# Substitutions in a minibinder against an Enterococcus nucleotide kinase

A histidine sits on a strand of the target, a nucleotide kinase from Enterococcus, amid a largely hydrophobic surface that stretches from a proline-containing loop to the C-terminal helix. The binder designed for this site has 75 residues and two helices.

Target sequence: MKQIIFIGGPMGIGKTAVSKRLVKILDHSVFLDGDWCWDLHPFVANDENKQMVLKNIIFLLNSFLENTTIQTIVFCWVMHEQSIIDELLAGLTEPFLFHSFSLISDEQTLAAHFMADVHQGLRNSERLENSLARLPLYQKLDTICIDTSALSIEETADQLLHLIST

Starting binder: SLRIPGLSSALYERQHEIQRKFLADKLLDFTFQLQRARARPGGGRRVRKLERRIEVTEEIIEELDAQRAAFRAAQ

A model of the two together, with the target as the first chain:
């Protein structure tokens, strides 16, 4: 049965690492990170660019859905508002089983993981406050929230696999 | 199998609710599209494509419901 797994969460929560772990475990799978569609220079998040990015993500997801050898699509993006999720889903034209997750944690855990990424040169420290501000928004979504405060990347992926397999 | 009594059951029920709502909404949308396609001359390919999408969506719903019944029986 063809399926799509949405993995949302604030920057620094570990979405990409969890998604990559899932794809390595799930046979006949593909990974798409929504931020790949934002690799613009300069970065300008105006309405035209936002619409272009959504259109391109929807095109790629539809292309994967139409491919007969792909059984699982793993898509990660911040997705902190239900309207983002709804707009993506409305653009998808093939039937599939849908799984929607949001990775969350307490603020201290998120801040620690975010700052570890900053020290490795992976993130800008100026974005920490934006990430923390988004954290409470995920409880308002039609998604399954996974509290990662006490979980490794591998343990988080294992919980998602359990929920997908049932 | 990684089973978490009580909390895991609540997560599976919420997951089923989200998935069923999504599939019901898609099934309705495909059904409306099919009605419009049947009203058009020469739309046979579009009609067949939509009929297949509806059939696959119904199969997914049936499998989802069977998985949930099995999960509930195992609790």
């Amino acid at each position: 049965m063809k399926q799509i797994i949405f993995i949302g969460g604030p920057m620094g929560i570990g979405k990409t690492a969890v998604s990559k772990r899932l794809v390595k475990i799930l046979d006949h799978s593909v990974f798409l990170d929504g931020d790949w569609c934002w690799d613009l220079h300069p970065f300008v998040a105006n309405d035209e660019n936002k619409q272009m990015v959504l259109k391109n993500i929807i095109f790629l997801l539809n292309s994967f859905l139409e491919n007969t050898t792909i059984q699982t699509i793993v898509f990660c993006w911040v997705m902190h508002e239900q309207s983002i999720i709804d707009e993506l889903l409305a653009g998808l034209t093939e039937p599939f089983l849908f799984h929607s997750f949001s990775l969350i944690s307490d603020e201290q855990t998120l801040a620690a993981h975010f700052m570890a990424d900053v020290h490795q040169g992976l993130r800008n420290s100026e974005r920490l406050e934006n990430s923390l501000a988004r954290l409470p928004l995920y409880q308002k979504l039609d998604t399954i929230c996974i509290d990662t405060s006490a979980l490794s990347i591998e343990e988080t992926a294992d919980q998602l696999l359990h929920l997908i397999s049932t | 199998s990684l089973r978490i009594p009580g909390l895991s059951s609540a997560l599976y029920e919420r997951q089923h609710e989200i998935q069923r709502k999504f599939l019901a909404d898609k099934l309705l949308d495909f059904t409306f599209q099919l009605q419009r396609a049947r009203a058009r001359p020469g739309g046979g390919r579009r009609v067949r494509k939509l009929e297949r999408r509806i059939e696959v969506t119904e199969e997914i719903i049936e499998e989802l419901d069977a998985q949930r019944a099995a999960f509930r029986a195992a609790q």

All structures and effects on binding are computed rather than measured, with each verdict reflecting how a structure prediction model rates the interface. Each candidate is made from the parent sequence, the best design up to that point, and compared with it. Substitutions are always in the binder, while Met1 and all residues numbered above 75 belong to the target.

## Phenylalanine in place of Gln15, histidine in place of Gln19

Both glutamines hydrogen-bond to target His99. Gln15 also bonds to the Leu163 backbone, and Gln19 to the Phe98 backbone. By the model, this candidate is far less likely to bind. It cannot be placed reliably on the target, so no contacts reveal which substitution is responsible.

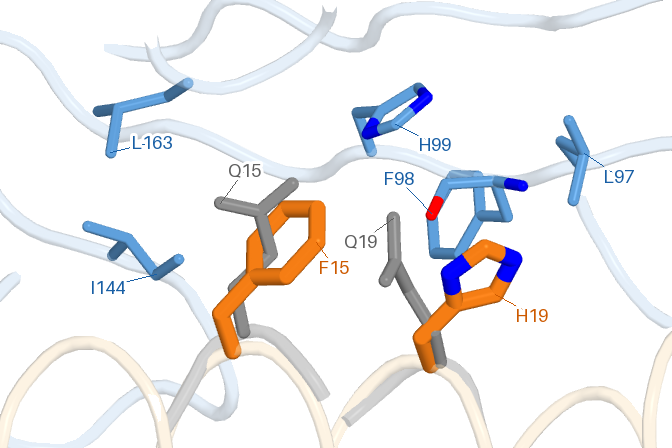
Phenylalanine in place of Gln15 and histidine in place of Gln19, with old side chains gray, new ones orange, and target residues including Phe98, His99 and Leu163 blue. Dashes in these pictures mark polar contacts in a single prediction; the text counts only contacts that most of the models share.

## Phenylalanine in place of Ile18, tyrosine in place of Phe30

Ile18 rests against target Asp142, Thr143 and Ile144, and Phe30 against Thr93 and Pro95. The model rates binding as less likely. Phe18 trades Thr143 and Ile144 for Phe98, Tyr30 bonds to the Thr93 backbone, and binder Gln15 loses its bond to His99. The ring at 18 may displace the first helix, although its effect is not isolated.

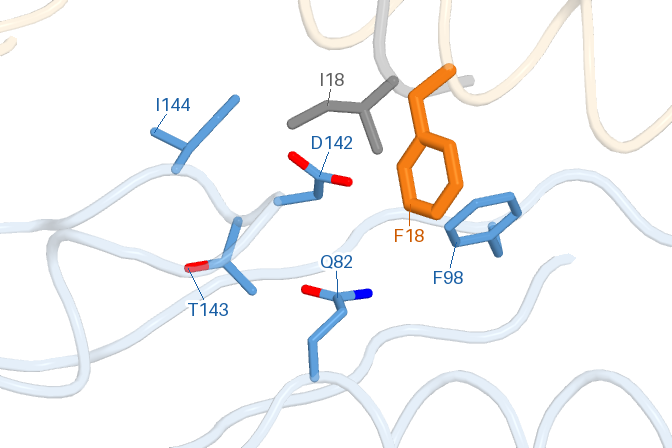
Phenylalanine in place of Ile18, with target Phe98, Asp142, Thr143 and Ile144.

## Threonine in place of Gln15

Gln15 bridges target His99 and the Leu163 backbone while lying against Ile144. With threonine, predicted binding becomes less likely. Thr15 makes neither hydrogen bond and only grazes Ile144 and Leu163, probably because it is too short to span the gap.

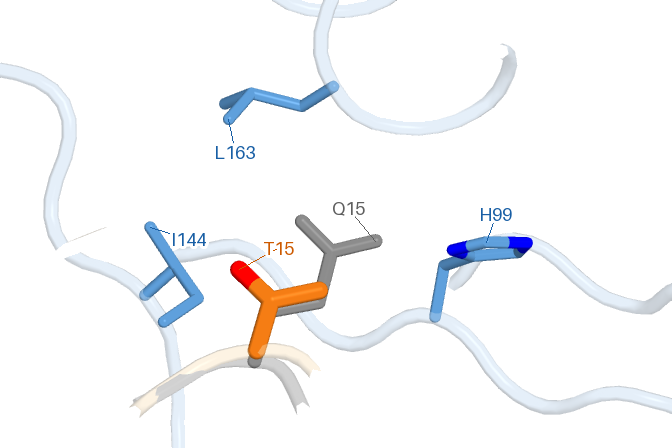
Threonine in place of Gln15, with target His99, Ile144 and Leu163.

## Asparagine in place of Phe30, histidine in place of Arg53

Both original residues touch target Thr93 and Pro95, and Arg53 forms a salt bridge with Glu94. The modelled chance of binding is about the same, and the parent sequence stays. Asn30 makes no lasting contact, but His53 hydrogen-bonds to Glu94 and the Thr93 backbone and covers Pro95, which may be enough to hold this loop.

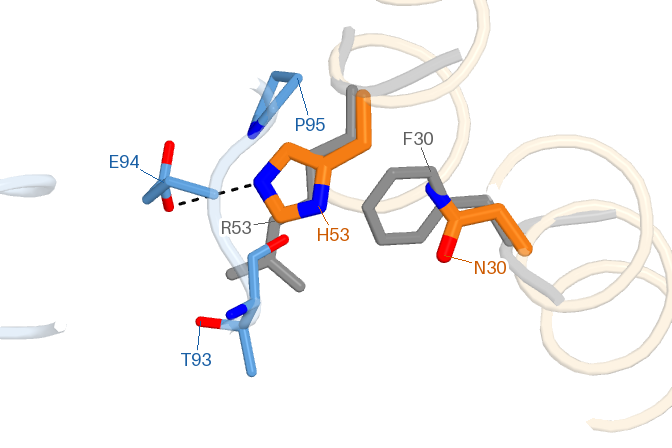
Asparagine in place of Phe30 and histidine in place of Arg53, with target Thr93, Glu94 and Pro95.

## Phenylalanine in place of His16, valine in place of Glu63

His16 has no stable partner on the target, while Glu63 lies against Met1. This candidate is more likely to bind, by the model, and becomes the parent sequence.

Val63 keeps the Met1 contact, and Phe16 brushes Thr166. Binder Ile4 and Leu7 settle onto the target's C-terminal helix, although Gln15 loses its bond to His99 and Arg14 its salt bridge to Asp142. A nonpolar valine plausibly suits methionine better than glutamate does, but neither substitution can be credited alone.

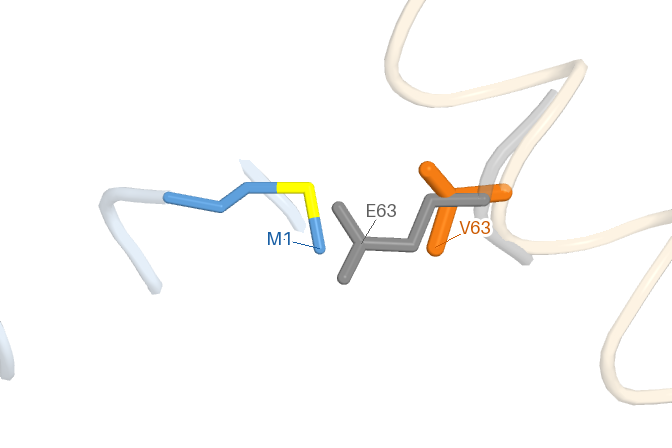
Valine in place of Glu63, with target Met1.

## Asparagine in place of Gln15, tyrosine in place of Phe30

Gln15 now touches target Ile144 and Leu163, bonding to the latter's backbone, and Phe30 covers Thr93 and Pro95. The prediction hardly moves, so neither substitution is kept. Asn15 bonds to His99 and Tyr30 to the Thr93 backbone, while binder Gln19 and Lys26 each lose a bond to the target backbone. The gains and losses may cancel.

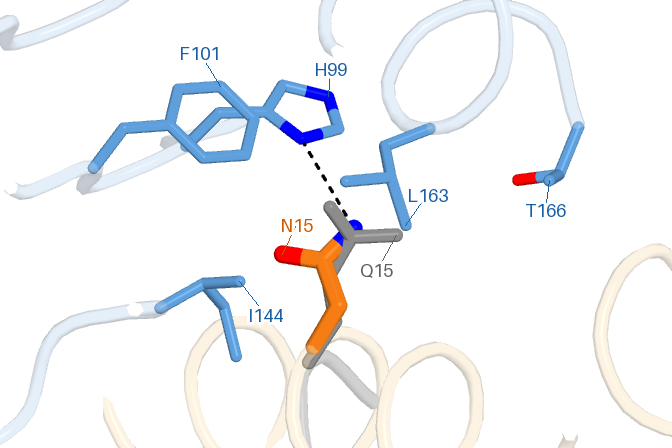
Asparagine in place of Gln15, with target His99, Phe101, Ile144 and Leu163.

## Glutamine in place of Tyr12

Tyr12 lies across target Leu163 and Thr166. The substitution leaves the design less likely to bind in the model. Gln12 reaches the same partners, but binder Ile4, Leu7 and Leu11 each lose a contact with the target's C-terminal helix. The aromatic ring may help seat this whole stretch.

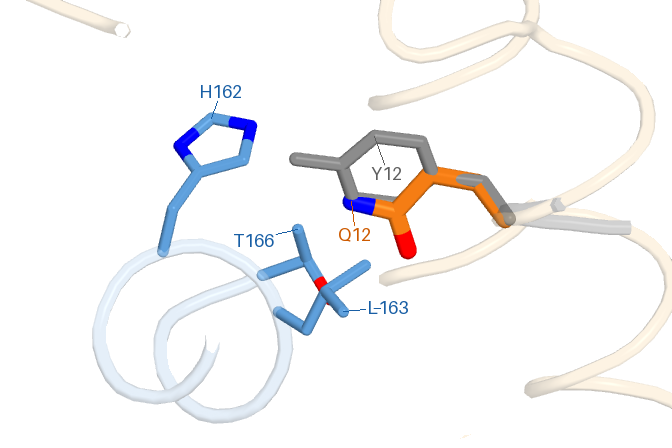
Glutamine in place of Tyr12, with target His162, Leu163 and Thr166.

## Tyrosine in place of both Ile4 and Gly6

In the binder's opening loop, Ile4 contacts target Gln159 and His162, and Gly6 skims Gln159. Binding is predicted to be about as likely as before, and the parent sequence stands. Tyr4 meets Asp158 and His162, while Tyr6 finds no regular partner, so the extra bulk seems to add little useful surface.

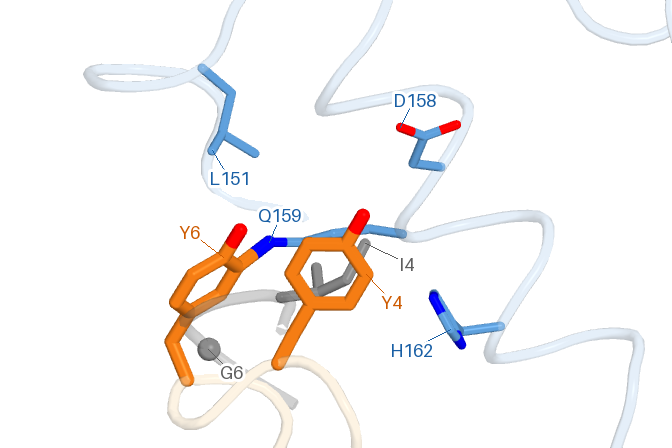
Tyrosine in place of Ile4 and Gly6, with target Asp158, Gln159 and His162.

## Histidine in place of Gln15

In the parent sequence, Gln15 contacts target Ile144 and Leu163 but has no bond to His99. The model finds the histidine version more likely to bind, and it is carried forward.

His15 hydrogen-bonds to His99 and nestles among His99, Phe101, Ile144 and Leu163. Its compact ring probably answers both needs of this pocket, offering a polar nitrogen to the target histidine and a flat surface to the hydrophobic walls.

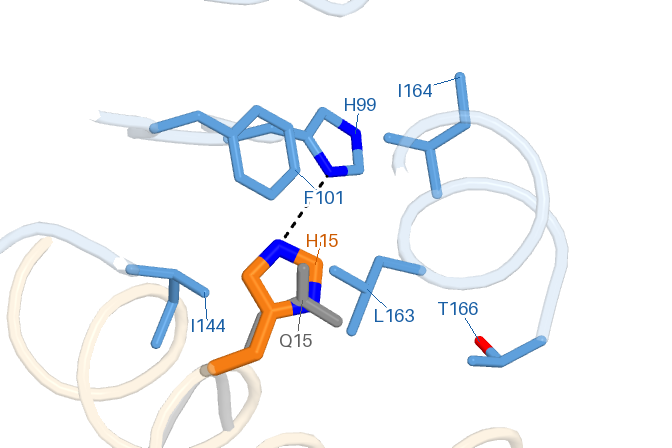
Histidine in place of Gln15, with target His99, Phe101, Ile144 and Leu163.

## Valine in place of Ile18

Ile18 sits on target Asp142, Thr143 and Ile144. Shortening it makes binding less likely, according to the model. Val18 loses Thr143 and only just reaches the other two, suggesting that isoleucine's extra carbon is needed for a close fit.

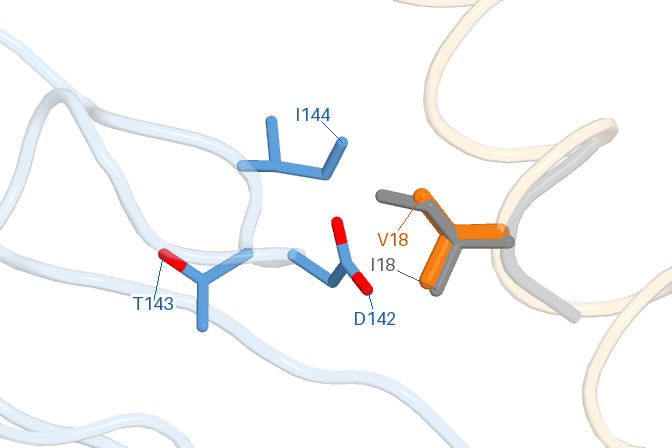
Valine in place of Ile18, with target Asp142, Thr143 and Ile144.

## Glutamate in place of Ile60, methionine in place of Leu64

On the binder's second helix, Ile60 fits against target Met1, Pro95, Phe96 and Leu97, while Leu64 lightly touches Leu97. The computed likelihood of binding falls sharply. No dependable bound arrangement emerges. Burying a charge in this hydrophobic patch is a plausible cause, though the methionine may contribute.

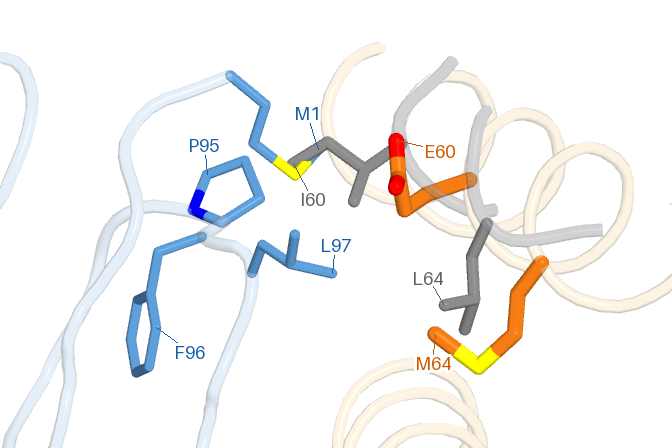
Glutamate in place of Ile60 and methionine in place of Leu64, with target Met1, Pro95, Phe96 and Leu97.

## Glutamine in place of Pro5, asparagine in place of Gln19

The Pro5 backbone hydrogen-bonds to target Gln159, and Gln19 bonds to His99 and the Phe98 backbone. The model judges this candidate much less likely to bind. Gln5 loses hold of the target, Asn19 keeps the Phe98 bond but misses His99, and binder His15 parts from Phe101. The shorter amide may be unable to reach both partners, and removing proline may also loosen the loop.

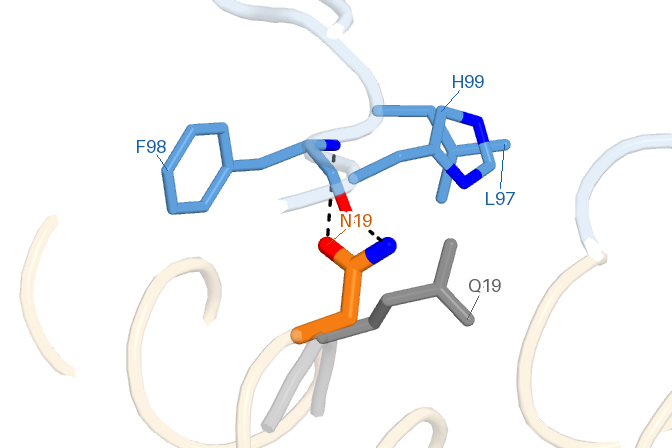
Asparagine in place of Gln19, with target Leu97, Phe98 and His99.

## Glutamine in place of Lys26, arginine in place of Gln67

Lys26 bonds to the backbone of target Leu92, and Gln67 makes glancing contact with Thr166. Together the substitutions make predicted binding more likely, and both enter the parent sequence.

Gln26 only brushes Glu94, Pro95 and Phe96. Arg67 bonds to the Ile164 backbone and lies against Thr166, which binder Phe71 now touches too. A long, positive side chain may suit the exposed carbonyls at the end of the target helix, but the two substitutions are not tested apart.

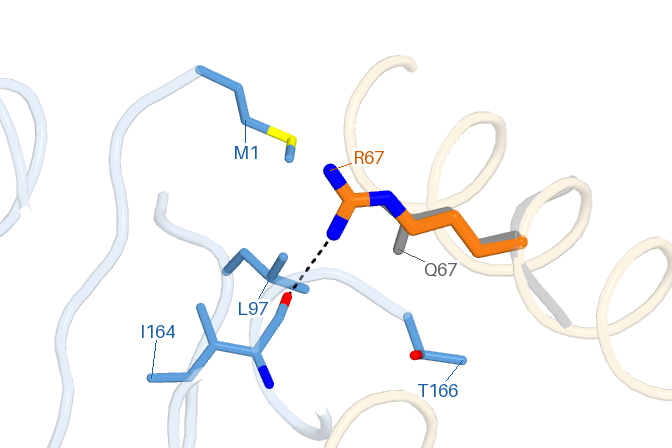
Arginine in place of Gln67, with target Leu97, Ile164 and Thr166.

## Leucine in place of Ala24

Ala24 makes no sustained contact with the target. The model sees essentially no difference, and alanine stays. Leu24 finds no partner either, presumably because the position lies outside the interface.

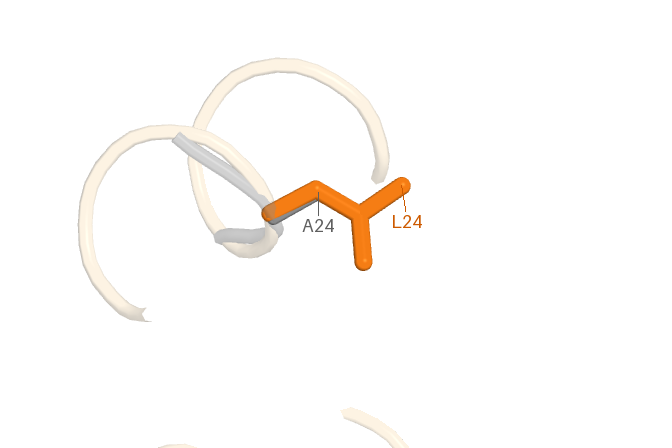
Leucine in place of Ala24, with no target residue near enough to draw.

## Valine in place of Leu11, alanine in place of Glu59

Leu11 touches target Ile144, while Glu59 has no consistent contact. This candidate is about as likely to bind as the parent sequence, by the model, and is set aside. Val11 meets Leu163 instead and Ala59 stays clear, so one hydrophobic contact may simply replace another.

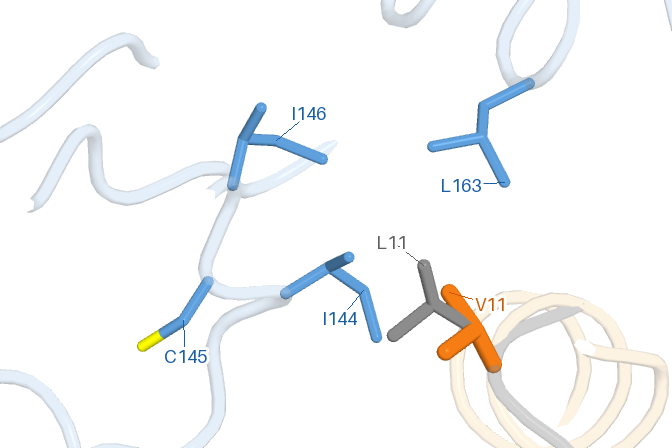
Valine in place of Leu11, with target Ile144, Ile146 and Leu163.

## Leucine in place of Phe16, glutamate in place of Arg53

Phe16 rests on target Thr166. Arg53 pairs with Glu94, bonds to the Thr93 backbone and covers Pro95. Binding becomes far less likely in the model, which cannot settle on a placement for the binder. Repulsion between Glu53 and target Glu94 is a reasonable inference, given that histidine is tolerated at 53, but a cost from Leu16 cannot be excluded.

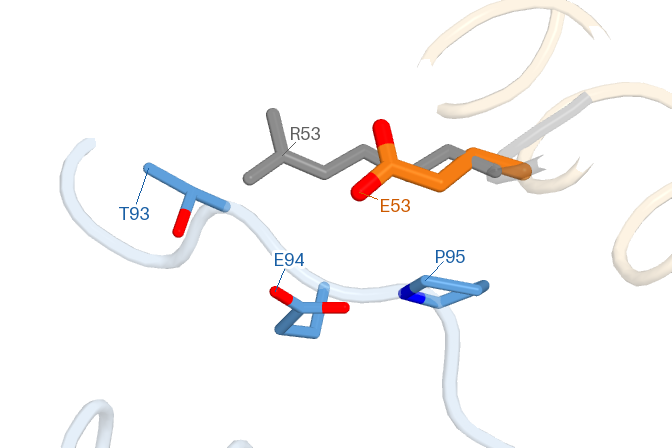
Glutamate in place of Arg53, with target Thr93, Glu94 and Pro95.

## Isoleucine in place of His15

His15 bonds to target His99 and contacts Phe101, Ile144 and Leu163. With isoleucine, the design is predicted to be far less likely to bind. Ile15 retains only Ile144 and Leu163, and binder Pro5 and Phe71 lose their contacts as well. Hydrophobic bulk alone apparently cannot replace a polar group in this pocket.

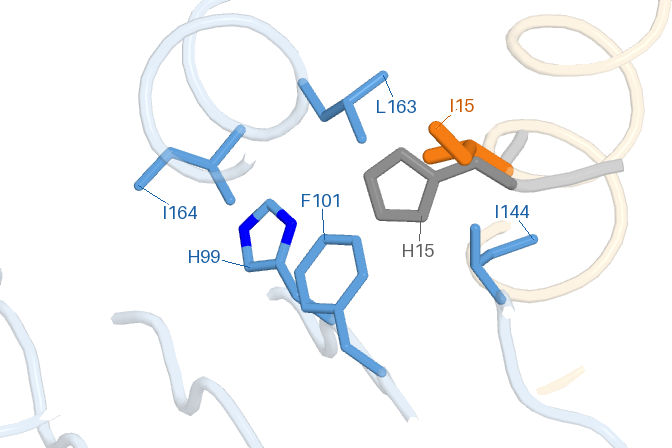
Isoleucine in place of His15, with target His99, Phe101, Ile144 and Leu163.

## Alanine in place of both Leu28 and Arg68

Neither residue engages the target consistently. The modelled likelihood of binding is much the same, and the parent sequence is retained. Binder Gln26 gains a bond to the Glu94 backbone, but both alanines remain out of steady contact, which probably explains the tolerance.

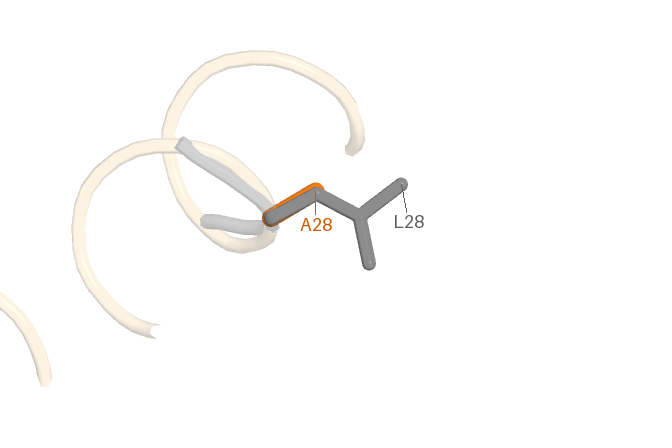
Alanine in place of Leu28, with no target residue near enough to draw.

## The resulting design

The best design carries histidine in place of Gln15, phenylalanine in place of His16, glutamine in place of Lys26, valine in place of Glu63 and arginine in place of Gln67. By the model it is far more likely to bind than the starting binder, and its interface is confidently predicted.

Final sequence: SLRIPGLSSALYERHFEIQRKFLADQLLDFTFQLQRARARPGGGRRVRKLERRIEVTEEIIEVLDARRAAFRAAQ

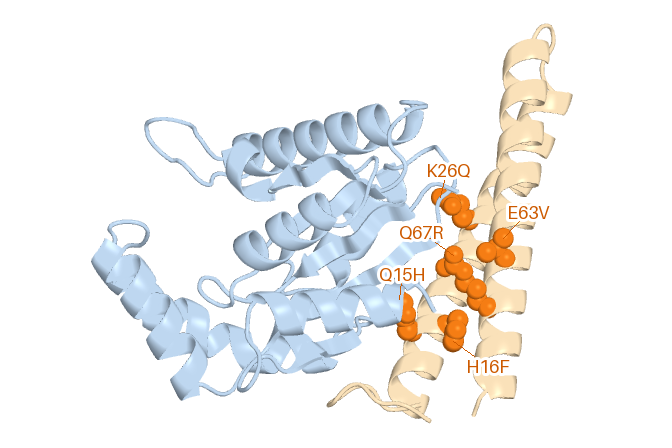
The whole final complex, with the target pale blue, the binder pale orange and side chains that differ from the start as orange spheres.

## What this target wants from a binder

The predictions favor polar side chains that reach target His99 from the binder's first helix: histidine at 15 and glutamine at 19. Glutamine and asparagine appear workable at 15, whereas the branched threonine and isoleucine are disfavored. Both candidates that alter 19 fare badly, though each carries a second substitution. Nearby, the model prefers tyrosine to glutamine at 12 and isoleucine at 18. Binder Phe22, never varied, covers target Leu89, Phe96 and Phe98.

On the second helix, the favored design has hydrophobic Ile60 against target Met1 and Pro95 to Leu97, and a hydrogen-bond donor at 53 facing Glu94. The paired substitutions argue for avoiding negative charge at either position. Phe16 with Val63, and Gln26 with Arg67, are favored as pairs, while the changes tried at 24, 28, 59 and 68, away from the interface, show no predicted benefit.